Stepwise mutation of a minibinder against a bacterial MOSC domain-containing protein

The target was a bacterial MOSC domain-containing protein.

Target sequence: MGELGAILRIQVQREPLKAPHGWYDPSRIVAVDEAELTSLGLVGIRGGERIVDAHHADHPRSRGGGRRALSVGFRGHYDAMAARFGERVRLGIAGENLVVDGPAVRTEDLAGGLVIVTADGVEVELRAPRPAAPCREFTTFLLGGREPRPRDELVDELEFLSGGTRGFIVSVGHLTAPVVLRVGDVVRVG

Starting binder sequence: GVADLSDEAADRLYDALLNGESVSREEIRAILRAAGFDPDDFDDDDQINALLIELRRKRRRRRR

Co-folded model of the target and the binder:
């Protein structure tokens, strides 16, 4: 099956993106040059500093028990979000770990999983991609607000962001060895 | 799941989740339980939003 594109951006969340006050804080997103992927999640590497992603099982404030350990987004979905919401949509604003230079894939297009091929030729299987559900905080942020709006005011936007538009969560629990990912690594369907 | 709900039950659940900020957490959990869901699967706002959107799509399919 086909190649989707190269990784454009690797990023980690230094802290959970919902600020202590309960609104979306994208300032906690940190772009990194490379990252170490294990079954526990992602650790970013920037200028020698190791930055544990907020969803990594070892992060002190990790909440998901590893269920959200790695997330992937696509440039085609960013194009769709930018068309709907305007200039607040910058590459990586949704906080997913990997942004791939690929089309706005549908969930069913990813049924076989994803494979990252590193520059060193290592193939990394990412299993069971599923849409990341949008939250009210991110959706309100895209609309220019801070305080999360009630659900009944956001349902159209939540639906627009669902189904993969706001990214995908993938399973990495099967991984047995660390792998270093870099911008430019190629992603294909499994 | 949602596919197993009657139209009436699905619409009641949808309205309750849509207005969830005006009802207590325990009321939402009771509504989920009565509809056959495990409330512990919906601790996060995004899990509630995913269910809400699934219910919305179910309502739309009835019009086809």
């Amino acid at each position: 099956m086909g190649e989707l594109g190269a990784i454009l951006r690797i990023q980690v969340q230094r802290e959970p993106l919902k600020a202590p006050h309960g609104w979306y804080d994208p300032s906690r997103i940190v772009a990194v040059d490379e990252a170490e992927l294990t079954s526990l999640g992602l650790v970013g590497i920037r200028g020698g500093e190791r930055i544990v992603d907020a969803h990594h099982a070892d992060h002190p404030r990790s909440r998901g028990g590893g269920r959200r350990a790695l997330s992937v987004g696509f440039r085609g979905h960013y194009d769709a979000m930018a068309a709907r919401f305007g200039e607040r949509v910058r590459l990586g604003i949704a906080g997913e770990n990997l942004v791939v230079d690929g089309p706005a894939v549908r969930t069913e297009d990813l049924a076989g999983g994803l494979v990252i091929v590193t520059a060193d030729g290592v193939e990394v299987e990412l299993r069971a991609p599923r849409p990341a559900a949008p939250c009210r905080e991110f959706t309100t942020f895209l609309l220019g607000g801070r305080e999360p709006r009630p659900r009944d005011e956001l349902v159209d936007e939540l639906e627009f962001l669902s189904g993969g538009t706001r990214g995908f969560i993938v399973s990495v629990g099967h991984l047995t060895a660390p792998v270093v990912l870099r911008v430019g690594d190629v992603v294909r369907v499994g | 799941g949602v596919a197993d709900l009657s139209d009436e039950a699905a619409d009641r659940l949808y309205d309750a989740l849509l207005n969830g900020e005006s009802v207590s957490r325990e009321e939402i959990r009771a509504i989920l339980r009565a509809a056959g869901f495990d409330p512990d699967d919906f601790d996060d706002d995004d899990q509630i939003n995913a269910l809400l959107i699934e219910l919305r799509r179910k309502r739309r399919r009835r019009r086809r």

Binding was never measured, and every structure and outcome described here is a computational prediction.

Step 1 introduced G20L into the starting design, which served as the first template. Gly20, in a loop after the binder's first helix, only grazed the target's Arg151. Predicted binding was weaker, and the template was kept. Leucine made no better contact with Arg151, while the binder's Asp46 gained a salt bridge to target Lys18 and left target Ala133. A hydrophobic side chain with little to bury against was probably a poor match for this charged edge of the site.

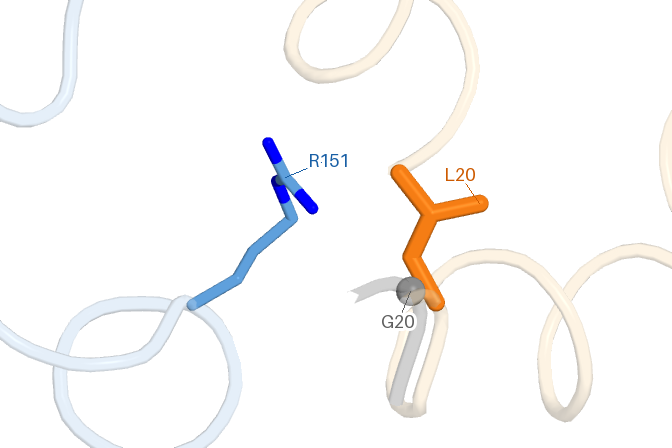
G20L beside target Arg151, with the old side chain in gray, the new one in orange and target residues in blue. Here and below, any dashes link polar atoms that lie close in one sampled model; only those that persist from model to model count as bonds in the text.

Step 2 combined L18Q and L52E. Leu18, on the binder's first helix, rested against the target's Asp152, and Leu52, on the third, against its Arg151. The variant came out far behind in the prediction and was dropped. It could not be placed reliably on the target. Making both leucines polar may have removed a nonpolar surface that seated the binder on this target helix, although either mutation could have been responsible.

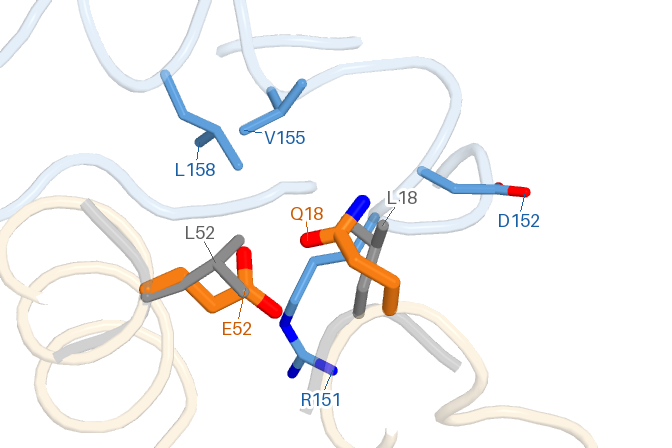
L18Q and L52E, superimposed on the template's pose, with target Arg151, Asp152, Val155 and Leu158.

Step 3 paired N49Q with R57H, both in the third helix. Asn49 hydrogen-bonded to the target's Pro134 backbone and Arg151 and lay against its Leu158. Arg57 formed a salt bridge with target Glu159 and a hydrogen bond with target Ser162. The modelled interface deteriorated sharply, so the template stayed. No dependable binding pose emerged. Glutamine's extra methylene could have pushed the amide out of register with its partners, but a cost from the shorter, largely neutral histidine could not be excluded.

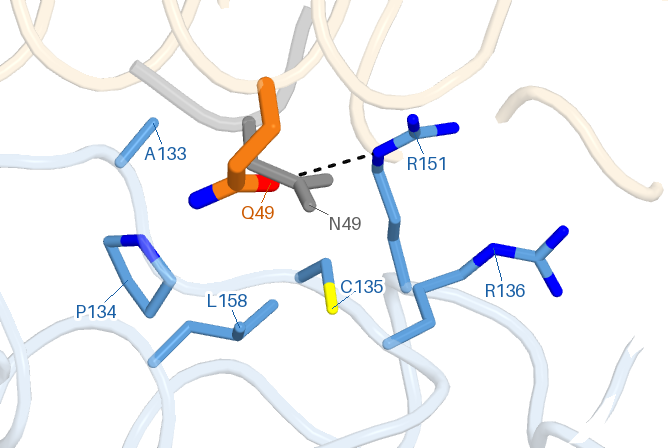
N49Q among target residues including Pro134, Arg151 and Leu158.

In step 4 the mutations were L17A and E21I. Leu17, in the first helix, hydrogen-bonded through its backbone to the target's Arg151, and Glu21, in the following loop, formed a salt bridge with target Arg136. Predicted binding was essentially unchanged, and neither mutation was adopted. Ala17 kept the backbone bond, whereas Ile21 merely brushed target Pro150. The binder's Asp46 also exchanged target Arg68 for Lys18. The Glu21 salt bridge seemed dispensable, perhaps because binder Asp45 already paired with Arg136.

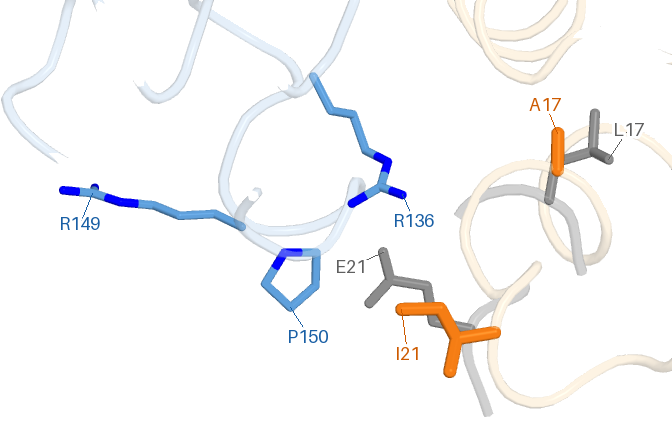
L17A and E21I near target Arg136, Arg149 and Pro150.

Step 5 tested I53N alone. Ile53, in the third helix, sat against the target's Leu158 and Glu159. This design was predicted to bind much worse and was discarded. Its position on the target became uncertain. Asparagine is close to isoleucine in size but polar, so the likely cause was the loss of hydrophobic contact with Leu158 and the aliphatic part of Glu159.

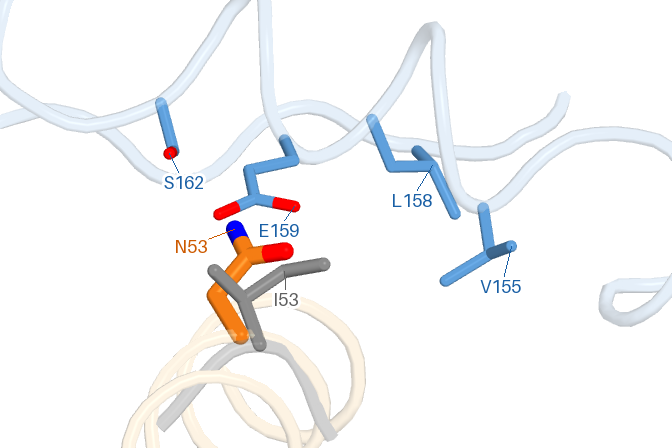
I53N, overlaid on the template's pose, with target Val155, Leu158, Glu159 and Ser162.

Step 6 made the mutation D46A near the start of the third helix. Asp46 formed a salt bridge with the target's Arg68 and touched its Ala133 and Cys135. The modelled interface improved, and this variant became the template. Ala46 retained the contacts with Ala133 and Cys135. Elsewhere, binder Asp44 picked up a salt bridge to target Lys18, and binder Arg57 lost its bond to target Ser162. In this setting, a small neutral side chain may have fitted the nonpolar patch more comfortably than a carboxylate, which is costly to strip of water.

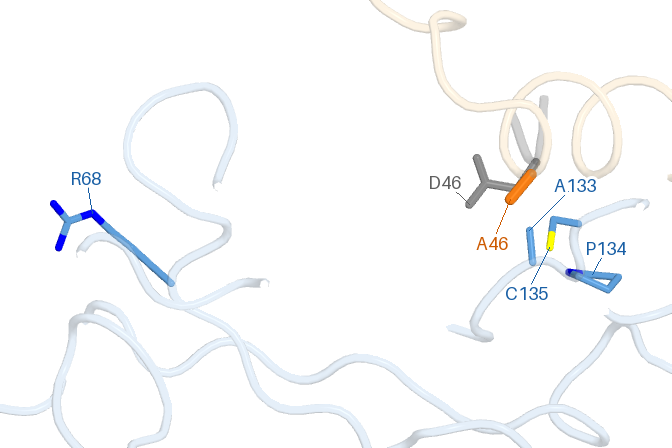
D46A with target Arg68, Ala133, Pro134 and Cys135.

Step 7 brought together Y14I and R57K. Tyr14, in the first helix, made only glancing contact with the target's Val155, and Arg57 still paired with target Glu159. The pair came out behind in the prediction and was not retained. Ile14 had no persistent target contact, Lys57 scarcely reached Glu159, and the salt bridge from binder Asp44 to target Lys18 disappeared. Small gains at binder Leu17 and Leu52 apparently did not compensate. Positive charge alone did not preserve the Glu159 interaction, though losing the tyrosine may also have mattered.

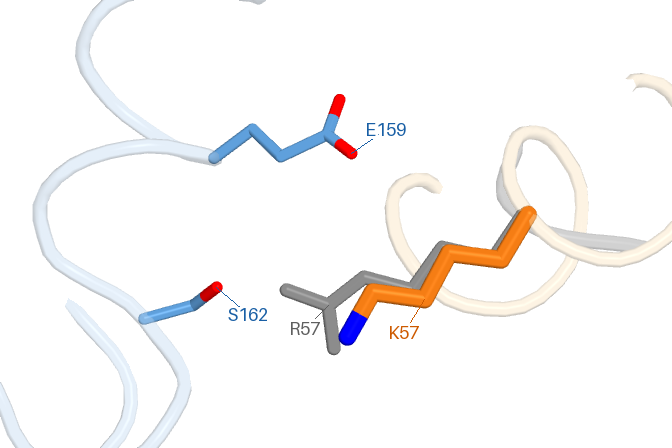
R57K beside target Glu159 and Ser162.

Step 8 changed neighbors in the third helix with R56Q and R57P. Arg56 lay across the target's Val155 and formed salt bridges with its Asp156 and Glu159, the latter shared with Arg57. Predicted binding was far weaker, leaving the template as it was. The model found no convincing placement for the variant. The mutations removed positive charge facing an acidic patch and put a proline, which lacks the backbone hydrogen that a helix needs, into the main binding helix. Either could have caused the decline.

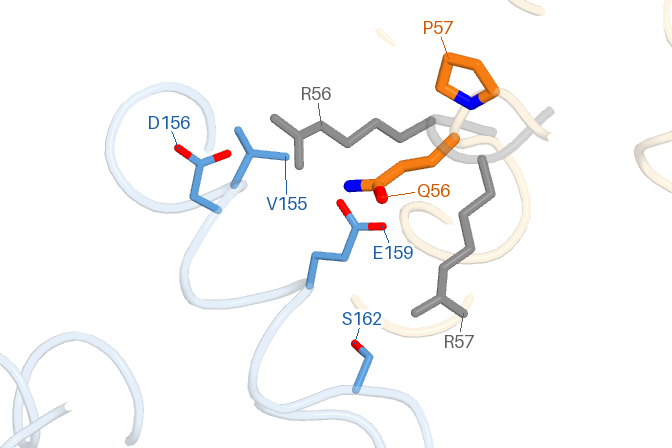
R56Q and R57P, placed on the template's pose, with target Val155, Asp156, Glu159 and Ser162.

Step 9 applied I48D and R57Q. Ile48, in the third helix, leaned on the target's Arg151, while Arg57 held its salt bridge to target Glu159. The variant was predicted to bind better and replaced the template. Asp48 formed a salt bridge with Arg151, and Gln57 hydrogen-bonded to Glu159. In the binder's acidic loop, Asp38 and Asp40 engaged target Arg67, although Asp44 lost target Lys18 and nearby Ala46 drew away from target Ala133 and Cys135. An acid plausibly suited the arginine-rich surroundings of position 48, and position 57 evidently did not need a charge, but neither mutation was tested alone.

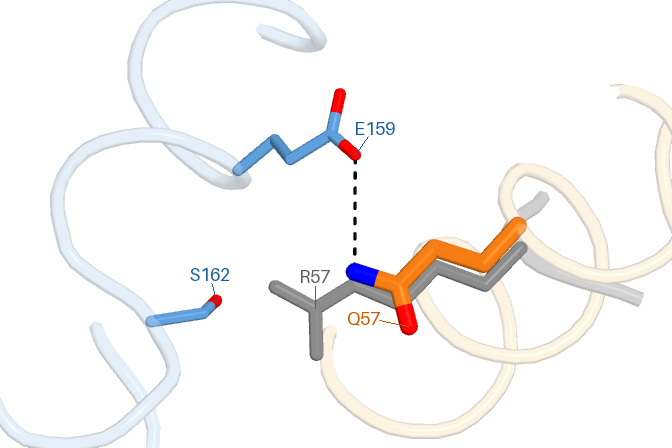
R57Q with target Glu159 and Ser162.

Step 10 consisted of L17Y and D41E. Leu17 made its backbone hydrogen bond to the target's Arg151. Asp41, in the acidic loop, made a backbone hydrogen bond to target Arg68, formed a salt bridge with Arg130 and touched Ile169. The modelled interface deteriorated markedly, and the variant was set aside. Tyr17 was left with only a marginal contact to Arg151, and Glu41 kept just the Arg130 salt bridge. Since both backbone bonds vanished, the larger side chains may have displaced the main chain, a problem alanine had not caused at position 17.

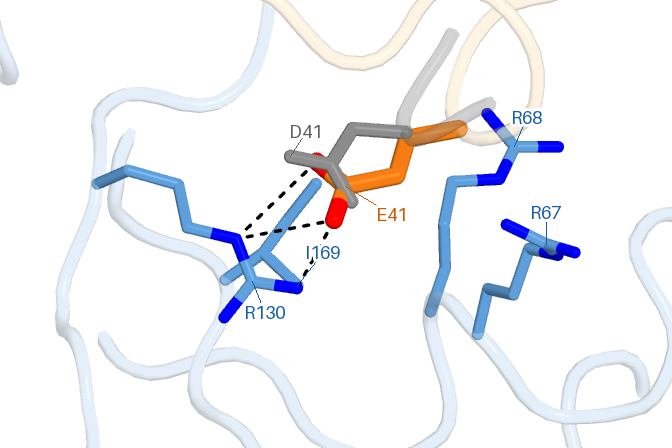
D41E with target Arg67, Arg68, Arg130 and Ile169.

Step 11 introduced D40W and L52Y. Asp40 lay against the target's Arg67, and Leu52 against its Arg151 and Val155. This combination fell far behind in the prediction, so the template was unchanged. Both aromatic residues kept the same partners, and binder Asp38, Asp41 and Phe42 even added contacts. The contacts therefore did not explain the result. Crowding at position 52 and the loss of an acid near the target's arginines were both possible reasons.

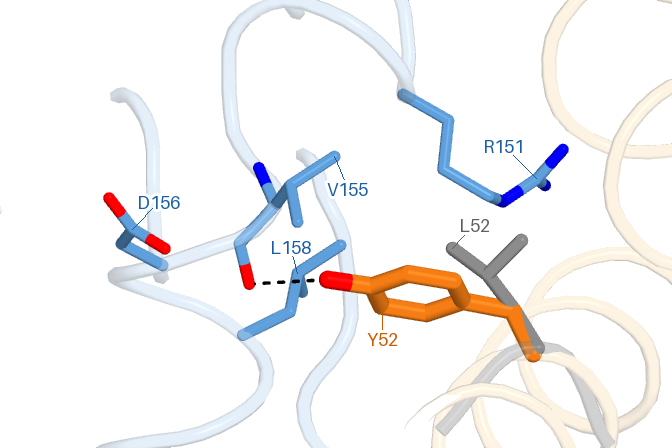
L52Y with target Arg151, Val155, Asp156 and Leu158.

Step 12 combined A46D, which restored the original residue, with A50V one helical turn away. In the template, both alanines were at the limit of contact with the target's Ala133. Predicted binding was stronger, and both mutations were carried forward. Val50 settled against Ala133. Asp46 touched Ala133 and Cys135 and formed a salt bridge with target Lys18, despite lying near the like-charged target Glu137. Binder Asp43 also paired with target Arg68, and Ile53 reached target Ser162, while Asp45 lost a hydrogen bond to the backbone of target Arg136. Valine probably filled a gap, and aspartate now had a different partner than before step 6. The preference at position 46 may thus have depended on its neighbors, or valine may have supplied the gain.

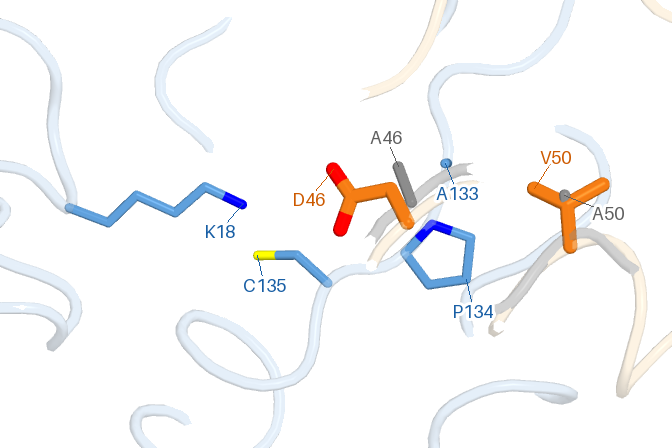
A46D and A50V with target Lys18, Ala133, Pro134 and Cys135.

Step 13 altered the acidic loop with D40M and D43P. Asp40 touched the target's Arg67, and Asp43 formed salt bridges with its Lys18 and Arg68. The result was predicted to bind considerably worse and was rejected. Neither new residue held a stable contact. Binder Asp41 also lost target Arg68 and Arg130, and binder Phe42 lost target Ala133. The loop seemed to have disengaged as a unit, perhaps through reduced negative charge, the backbone restriction of proline, or both.

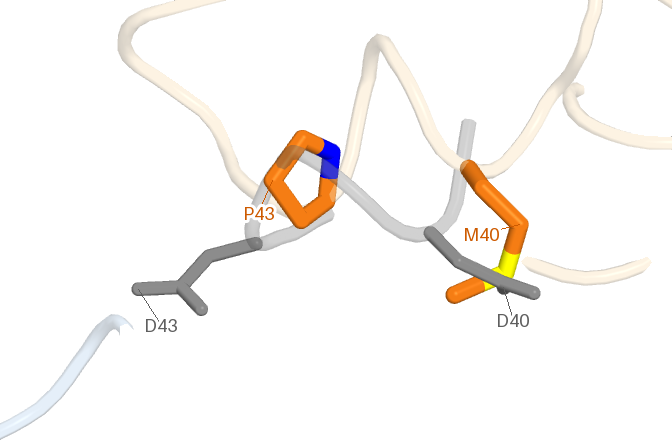
D40M and D43P, with the template binder overlaid on the variant's pose and no target residue near enough to be drawn.

Step 14 tested G20E with A30S. Neither Gly20 nor Ala30, in the second helix, had a lasting target contact. The variant came out level with the template in the prediction and was not taken up. Glu20 formed a salt bridge with target Arg136, lay against target Arg151 and hydrogen-bonded to its backbone, while Ser30 remained off the interface. Glutamate appeared to suit this basic edge better than leucine had, but the added contacts brought no net benefit.

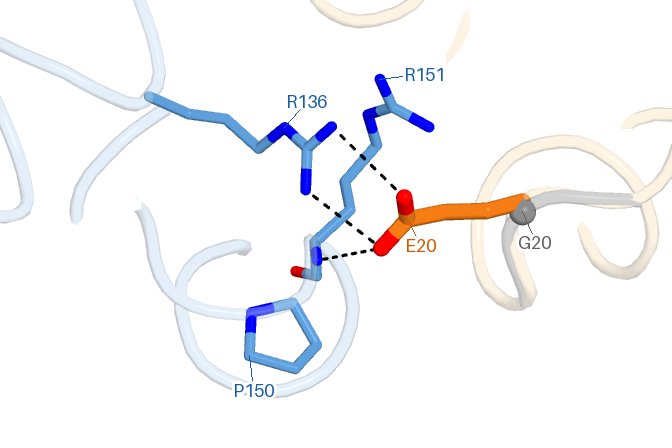
G20E near target Arg136, Pro150 and Arg151.

Step 15 paired S24P with I53V. Ser24, in a binder loop, made no regular target contact, whereas Ile53 touched the target's Leu158, Glu159 and Ser162. The modelled interface was about as good as before, and the template was kept. Pro24 stayed clear of the target. Val53 lost Ser162 but held Leu158 and Glu159, and binder Arg56 moved into closer contact with target Asp156. Together with I53N, this suggested that hydrophobic character mattered more at position 53 than exact size.

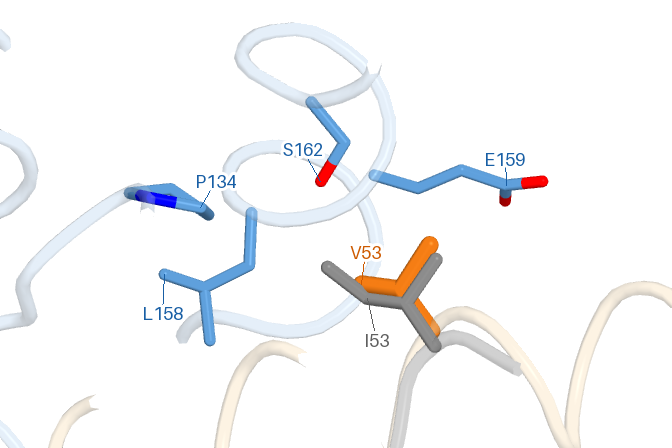
I53V with target Pro134, Leu158, Glu159 and Ser162.

The best design was the template from step 12. It differed from the start by I48D, A50V and R57Q, had a confidently modelled interface, and came out far ahead of the starting design in the prediction.

Final binder sequence: GVADLSDEAADRLYDALLNGESVSREEIRAILRAAGFDPDDFDDDDQDNVLLIELRQKRRRRRR

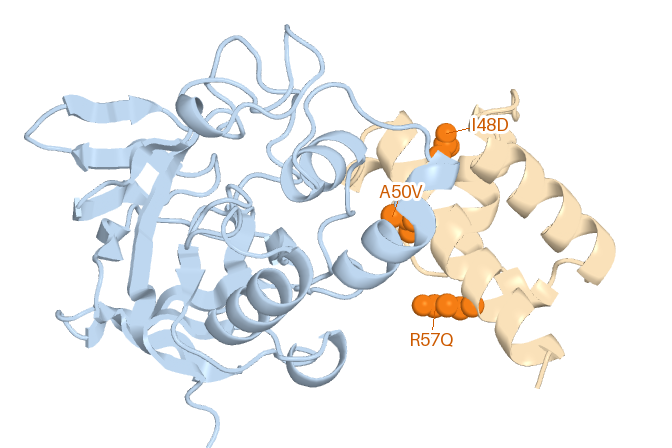
The final complex, with the target in pale blue, the binder in pale orange and side chains that differ from the start as orange spheres.

Overall, the predictions favored a binder with a compact hydrophobic center and complementary charges on either side. The center comprised Leu18 against target Asp152 and Val155, Val50 against target Ala133, Leu52 against target Arg151 and Val155, and isoleucine or valine at position 53 against target Leu158. Among these, binder Asn49 supplied a short amide for the target's Pro134 backbone and Arg151. The target's basic side, including Lys18, Arg68, Arg130, Arg136 and Arg151, was best matched by aspartates at binder positions 41, 43, 45 and 46, with Asp40 beside target Arg67. Asp48 belonged to a favorable pair of mutations, although its salt bridge was not among the final contacts. The target's acidic Asp156 and Glu159 were met by binder Arg56 and Arg60, with neutral Gln57 sufficient alongside them.

The predictions disfavored a polar residue at binder position 53 and leucine at position 20. With less certainty, because the mutations came in pairs, they also argued against polar replacements for Leu18 and Leu52, larger side chains at positions 17, 41, 49 and 52, removal of the loop's acids or of Arg56, and proline in the acidic loop or the binding helix.